An antibody Fv against a Lachnospiraceae ABC transporter ATP-binding protein

The Fv covers a patch of strands and loops on an ABC transporter ATP-binding protein from Lachnospiraceae, where valines and a methionine lie among charged side chains, glutamines and exposed backbone.

Target sequence, possibly one domain of the protein: MVEDLAATCNQLAIMHKGSFLYAGSMKNLAEEAQGKIWVCKVPDEEKAREVERKYRITSKQYVAGGLQLRVISEIQPELECMSVSATLEDAYIYFTNRYNK

Starting Fv: VH: QVQLVESGGGVAQPGRSLRLSCAASGFTSSSGLMHWVRQAPGKGLEWVAGISLYYGSKYYTDSVKGRFTISRDNSRSTLYLDINSLRAEDTAVYYCARRLPSRRYGNYYLWGLGTLVTVSS VL: DIQVTQSPSSLSAFVGDRVTITCRASQGIYNQLNWYQQKPGRAPKLLISSASRLQRGVPSRFTASGSGTHFTLTISSLQPEDFATYYCQQNYDFSVWAFGGGTKVDIK

In silico complex, binder last:
């Protein structure tokens, strides 16, 4: 279980049970998640729920081109996806998912 | 090597129809979206239509809905744009564009050289 | 639909000048904005993806930044070969594209 997030100017620490899971720059944390974030199209809410069962989803939004999901995955999902750059929030979620449960 | 080549442009009278083609060579993957973008003489870029290769979904800008049809052949190497009921404002260079197969976190887009459509009476 | 608006529509500058072009999106699009360069008679060329990622072979005098709704492209020291029209393009909705109106850069 991830218990703490500590940040100073350009530095970040993530702790679990008194041990550091990550300590370093915010830039390096975001780099850990690069290549792991995908924006994917799905045809409807039913398919979106299927994707949510398989993958961690950080956002869901309708646009003119349909329903888009922001997905964290080590490899490209079997969906119509575009690889995107990770934000710090994406990286935090990506990193902490490895240690939940 | 990956290459996109448009063809099918030319001079046409208003109300007539044309079919534009975009042939892809150097790759056989049909993943991702393909797009048509046009540029009227002296004007900016205008997105026209897109097609999803995964779901088959088709998208159009409002000014061409009901007149233009985007499609592809069974081999998925050729993209088409059927332009019906041509109007003077459809005069433009038409480009096809395609996102290359996935890269790590980059977006790589390939554009053709364009084909000119001139609508004149 | 996501719209992008671009300013200025044209500018003129001397070789060596710093120039900045701005692009605003009608809604938050994260960093999903591309910049293209187009020279007369040529297809558009991708310069910047994901708001700030410089494409291979693009000179380092080109930089870009922004997120959400406000984005900039900067040429730090304008060169004669930078004469072109520049376009921003939203790619958050990657099925339905939108381009800015363009910025024509003339070198004095």
């Amino acid at each position: 279980m991830v218990e703490d997030l500590a940040a100073t100017c350009n530095q970040l620490a993530i702790m679990h049970k008194g041990s550091f899971l990550y300590a370093g720059s915010m830039k390096n944390l975001a780099e850990e998640a690069q290549g792991k974030i995908w924006v994917c199209k799905v045809p409807d809410e039913e398919k979106a729920r299927e994707v949510e069962r398989k993958y961690r989803i950080t956002s869901k939004q309708y646009v003119a081109g349909g329903l888009q999901l922001r997905v964290i995955s080590e490899i490209q999902p079997e969906l119509e996806c575009m690889s995107v750059s990770a934000t710090l929030e994406d990286a935090y979620i990506y990193f902490t998912n490895r240690y939940n449960k | 090597q990956v290459q996109l080549v448009e063809s099918g442009g030319g001079v046409a009278q208003p109300g007539r129809s044309l079919r534009l083609s975009c042939a892809a060579s150097g790759f056989t993957s049909s993943s991702g979206l393909m797009h048509w973008v046009r540029q009227a003489p002296g004007k900016g870029l205008e997105w026209v239509a897109g097609i999803s290769l995964y779901y088959g979904s088709k998208y159009y800008t409002d000014s061409v809905k009901g007149r233009f049809t985007i499609s592809r052949d069974n081999s998925r190497s050729t993209l088409y744009l059927d332009i019906n009921s041509l109007r003077a404002e459809d005069t433009a260079v038409y480009y096809c564009a395609r996102r290359l197969p996935s890269r790590r976190y980059g977006n790589y887009y390939l554009w053709g050289l364009g084909t000119l459509v001139t609508v004149s009476s | 639909d996501i719209q992008v608006t671009q300013s200025p529509s044209s500018l003129s500058a001397f070789v060596g000048d710093r120039v900045t072009i701005t692009c605003r999106a009608s809604q938050g699009i994260y960093n999903q904005l591309n910049w293209y360069q187009q020279k007369p008679g040529r297809a558009p060329k991708l310069l910047i993806s994901s708001a700030s990622r410089l494409q291979r072979g693009v000179p380092s005098r080109f930089t870009a930044s922004g997120s959400g709704t406000h984005f900039t492209l900067t040429i730090s020291s304008l060169q004669p070969e930078d004469f072109a029209t520049y376009y921003c393009q939203q790619n958050y909705d990657f099925s339905v594209w939108a381009f800015g109106g363009g910025t024509k850069v003339d070198i004095k």

Every structure here is predicted, and each effect comes from comparing computed interfaces, with nothing measured. Numbering is sequential along each chain. Binder residues carry VH or VL, and all others are the target's. Each variant is made from the template, the best design so far.

The first variant is VL Asp93→Asn + VL Ser95→Ala, in CDR-L3. The aspartate forms a salt bridge with Lys41, rests against Val63 and hydrogen-bonds to the backbone of Ala64 and Gly65, while the serine hydrogen-bonds to Lys41. Predicted affinity falls sharply. No reliable pose emerges, perhaps because Lys41 loses both a countercharge and a hydroxyl partner.

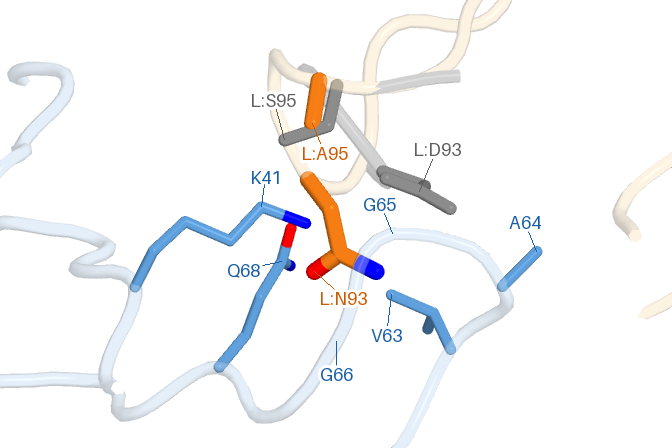
VL Asp93→Asn + VL Ser95→Ala overlaid on the template's pose, with old side chains gray, new ones orange, and target residues including Lys41 and Gly65 blue. Each close-up shows one of several predicted models, with close polar atoms joined by dashes; the text follows the consensus of the predictions, so the two can differ.

VH Tyr55→Leu + VL Phe94→Tyr changes two aromatics. The CDR-H2 tyrosine bonds to the Lys41 backbone and touches Lys41, Pro43 and Glu80; the CDR-L3 phenylalanine sits among Val39, Lys41, Gln68 and Met82. This variant is predicted to bind far more weakly. Its contacts are uncertain, but leucine lacks the bonding hydroxyl, and the new tyrosine may bury one unfavorably.

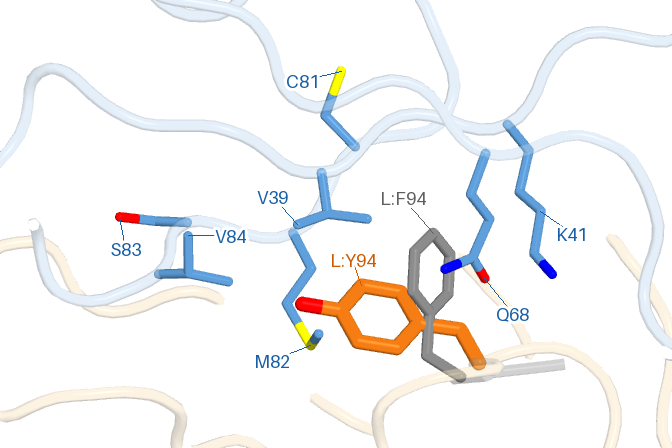
VL Phe94→Tyr on the template's pose, near Val39, Lys41 and Met82.

In VH Tyr59→Asn + VL Tyr30→Phe, the first tyrosine, in CDR-H2, contacts Gly65 and bonds to its backbone, and the second, in CDR-L1, lies against Arg70. The pair is predicted to be very harmful, leaving the Fv's placement uncertain. Asparagine may be too short to reach Gly65, though the missing CDR-L1 hydroxyl could also matter.

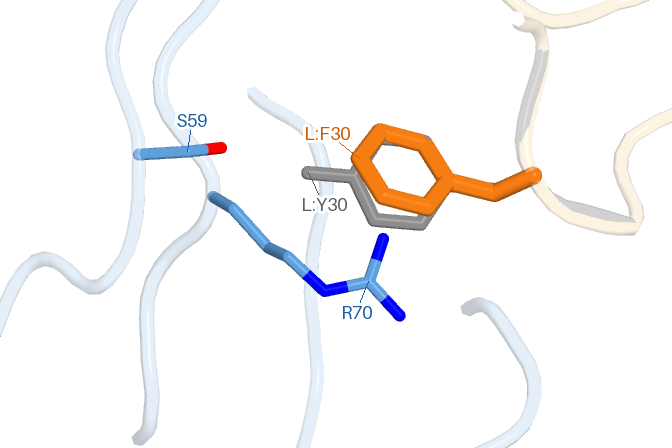
VL Tyr30→Phe on the template's pose, with Ser59 and Arg70.

VL Tyr30→Phe + VL Phe94→Trp alters the ring against Arg70 and the ring between Val39 and Met82. Predicted affinity falls steeply, and there is no dependable pose. The indole may be too bulky, but neither replacement is tested alone.

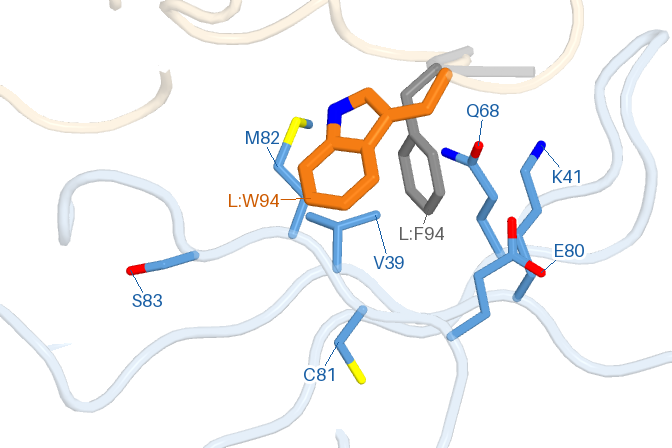
VL Phe94→Trp on the template's pose, among Val39, Gln68 and Met82.

Next comes VH Tyr54→Leu + VL Asp93→Tyr. This CDR-H2 tyrosine bonds to the Glu78 backbone and leans on Leu79 and Glu80, and the aspartate pairs with Lys41. Together the replacements are predicted to diminish binding greatly. Without a trustworthy pose, one can only suspect lost polar bonds and crowding near Val63.

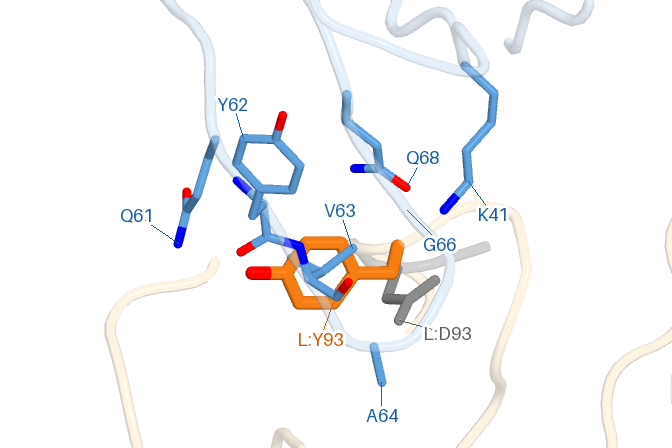
VL Asp93→Tyr on the template's pose, beside Lys41, Val63 and Ala64.

VH Tyr55→Ala + VL Phe94→Pro replaces the two rings that touch Lys41. Much weaker binding is predicted, with no settled pose. Both new side chains probably leave gaps, and proline may also distort CDR-L3.

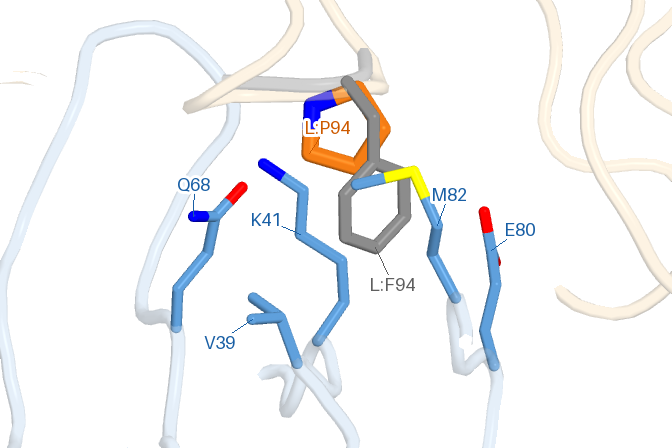
VL Phe94→Pro on the template's pose, with Val39, Lys41 and Met82.

In CDR-H3, VH Arg99→Leu + VH Asn107→Ser changes two residues that contact Met82, the arginine also bonding to the Cys81 backbone. Predicted affinity falls a long way. The new contacts cannot be read reliably, but leucine cannot supply that bond, and shorter side chains may leave the methionine less covered.

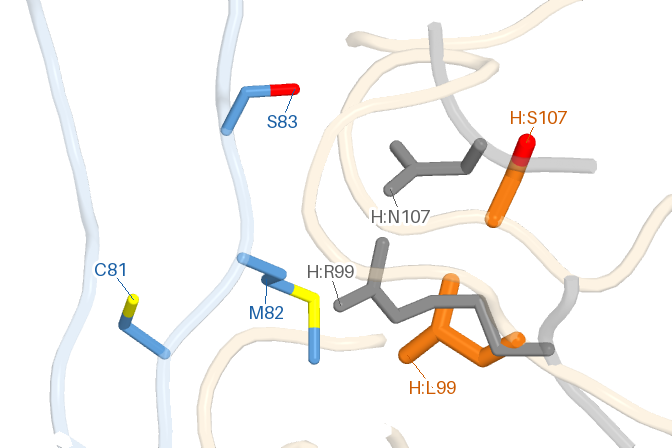
VH Arg99→Leu + VH Asn107→Ser beside Cys81, Met82 and Ser83.

VL Tyr92→Ser replaces a CDR-L3 residue that lies across Gln61 and Val63, bonding to Gln61 and, through its own backbone, to Gln68. The replacement is predicted to be harmful. Serine keeps both bonds but loses the packing, which suggests that the ring itself matters. Elsewhere VH Tyr59 leaves Gly65 and VH Tyr55 loses its Lys41 bond, while VL Tyr30 gains a bond to Ser59 and VL Phe94 reaches Glu80.

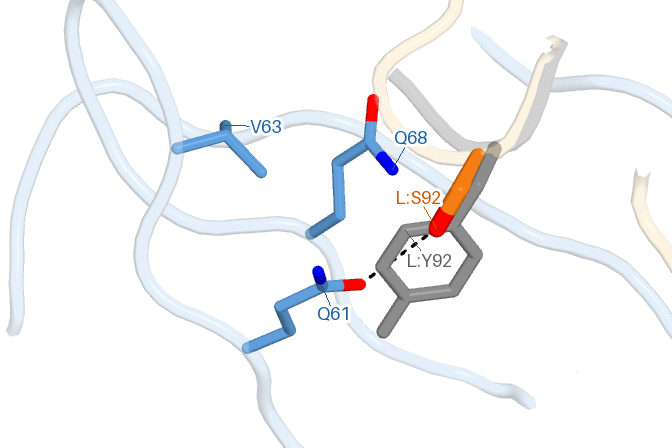
VL Tyr92→Ser with Gln61, Val63 and Gln68.

VH Arg103→Trp + VL Tyr30→Val involves a CDR-H3 arginine with no lasting target contact and the tyrosine against Arg70. The variant is predicted to bind much more weakly and cannot be placed with confidence. Valine may cover Arg70 poorly, or tryptophan may disturb CDR-H3.

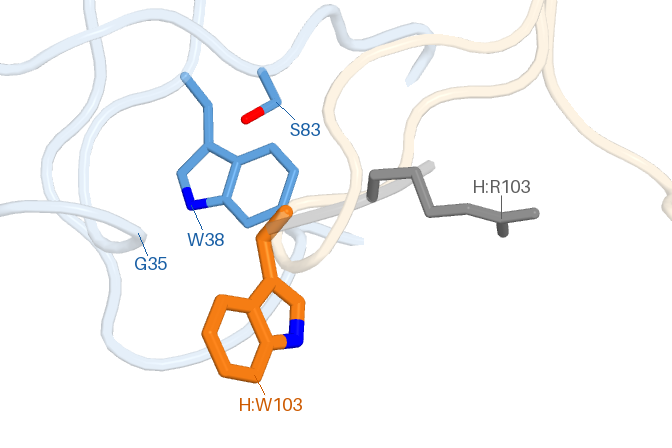
VH Arg103→Trp near Gly35, Trp38 and Ser83.

VL Asp93→Leu + VL Phe94→Trp changes the salt-bridge partner of Lys41 and the adjacent ring on Val39 and Met82. The predicted harm is large, and the pose is unresolved. Leucine can neither pair with lysine nor accept bonds from the target backbone, which may compound any crowding by tryptophan.

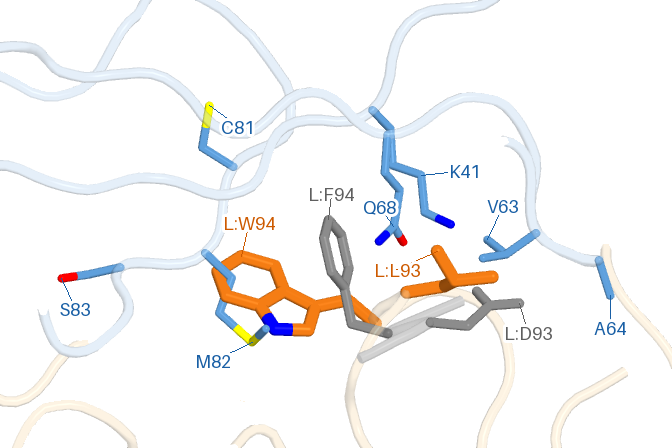
VL Asp93→Leu + VL Phe94→Trp on the template's pose, with Lys41, Val63 and Met82.

VH Tyr55→Arg + VL Ser95→Arg replaces two hydrogen-bond partners of Lys41. This is predicted to diminish binding severely. No convincing pose results, plausibly because two long, positive side chains now converge on a lysine. The starting Fv remains the template.

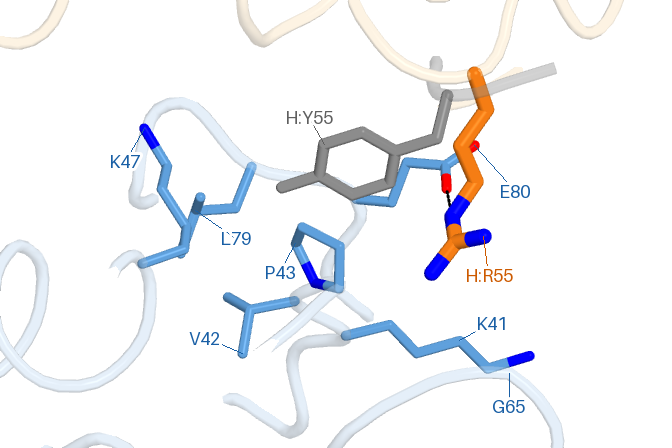
VH Tyr55→Arg near Lys41, Pro43 and Glu80.

VL Asn31→Ser changes a CDR-L1 residue that only grazes Ser85. Predicted affinity rises, and this variant becomes the template. The serine makes no persistent target contact, and VL Phe94 loses its contact with Gln68, so the contacts do not explain the gain.

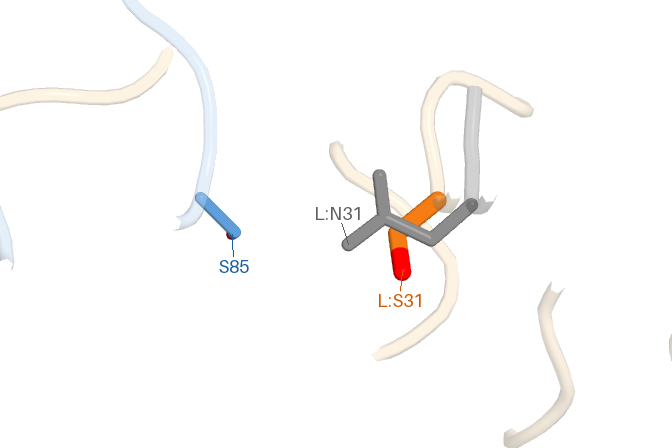
VL Asn31→Ser beside Ser85.

In VH Leu33→Gly + VH Arg104→Lys, the CDR-H1 leucine now just brushes Glu80, and the CDR-H3 arginine has no stable partner on the target. The pair is predicted to boost binding and joins VL Ser31 in the template. Neither new residue holds the target, but VL Gln27 gains a bond to Gln61 and VH Tyr55 leaves Pro43. The loops may settle differently with less bulk, though the credit cannot be assigned to either replacement.

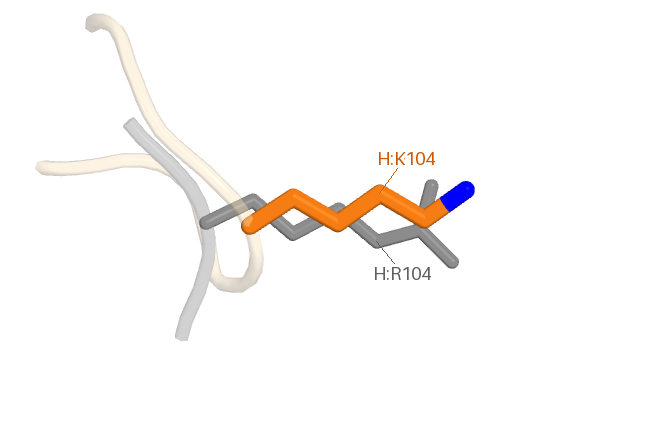
VH Arg104→Lys, with no target residue near enough to draw.

VH Ser52→Ala replaces a CDR-H2 serine that hydrogen-bonds to Glu80. The variant is predicted to bind more weakly, so the serine stays. Alanine merely touches Glu80, and the pose shifts. VH Tyr54 and VH Tyr55 come off Glu80, the latter also losing its Lys41 bond, while VH Tyr54 settles against Glu78 and VH Ser31 bonds to Gln76 and the Cys81 backbone. The hydroxyl probably keeps CDR-H2 in register around the glutamate.

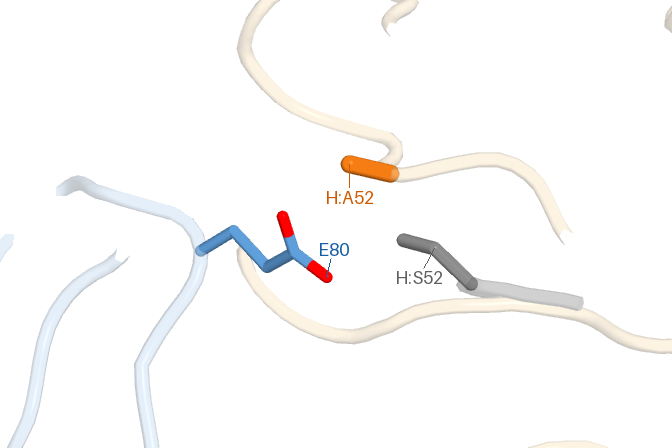
VH Ser52→Ala beside Glu80.

VL Ser95→Gln lengthens a CDR-L3 residue that, in this template, only skims Lys41 and Gly65. Predicted affinity falls sharply, and the template stands. Glutamine presses against both residues and bonds to Glu80, and VH Tyr55 gains contact with Val42 and Pro43, while VL Gln27 loses its Gln61 bond. These contacts do not readily explain so large a loss, though the longer side chain may strain a tight spot.

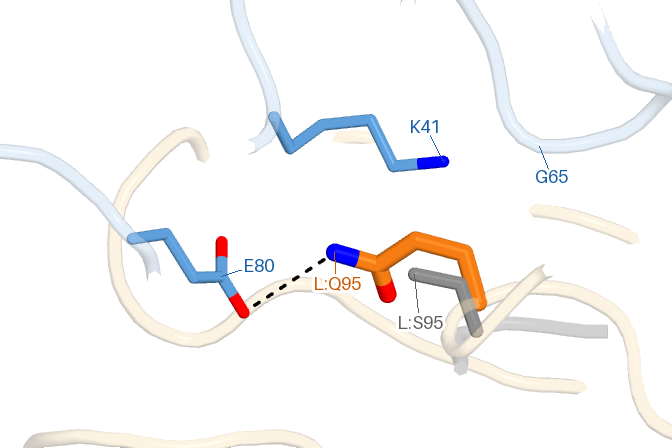
VL Ser95→Gln with Lys41, Gly65 and Glu80.

The best design overall carries VL Asn31→Ser + VH Leu33→Gly + VH Arg104→Lys. It is predicted to bind far more tightly than the starting Fv, with moderate confidence in the modelled interface.

Its sequence: VH: QVQLVESGGGVAQPGRSLRLSCAASGFTSSSGGMHWVRQAPGKGLEWVAGISLYYGSKYYTDSVKGRFTISRDNSRSTLYLDINSLRAEDTAVYYCARRLPSRKYGNYYLWGLGTLVTVSS VL: DIQVTQSPSSLSAFVGDRVTITCRASQGIYSQLNWYQQKPGRAPKLLISSASRLQRGVPSRFTASGSGTHFTLTISSLQPEDFATYYCQQNYDFSVWAFGGGTKVDIK

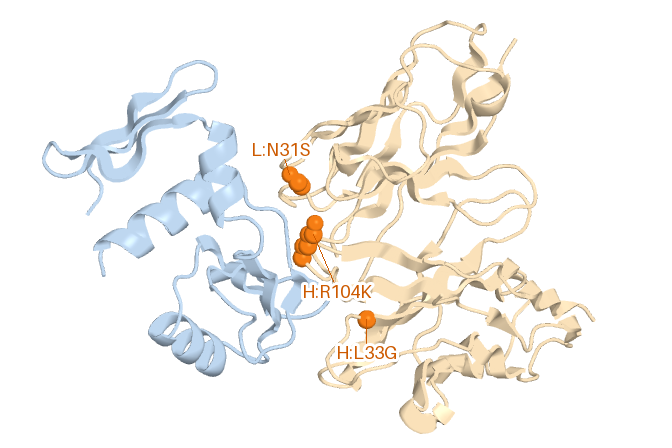
The whole final complex, with the target pale blue, the Fv pale orange and the side chains that differ from the start as orange spheres.

The predictions favor a binder that preserves the central contacts of CDR-L3 and CDR-H2. Single replacements give the clearest evidence: a hydroxyl at VH 52 for Glu80, an aromatic ring at VL 92 over Gln61 and Val63, and a small serine rather than glutamine at VL 95. Paired replacements suggest, less directly, a carboxylate at VL 93 for Lys41 and the Ala64–Gly65 backbone, and phenylalanine at VL 94 between Val39 and Met82. They also support keeping tyrosines at VH 54, VH 55, VH 59 and VL 30, with VH Arg99 and VH Asn107 against Met82.

The changes to avoid appear to be stripping away those rings, removing the polar partners of Lys41 or Glu80, and adding bulk or positive charge beside Lys41. The predicted gains come from smaller side chains at positions with little or no target contact: serine at VL 31, and glycine at VH 33 together with lysine at VH 104.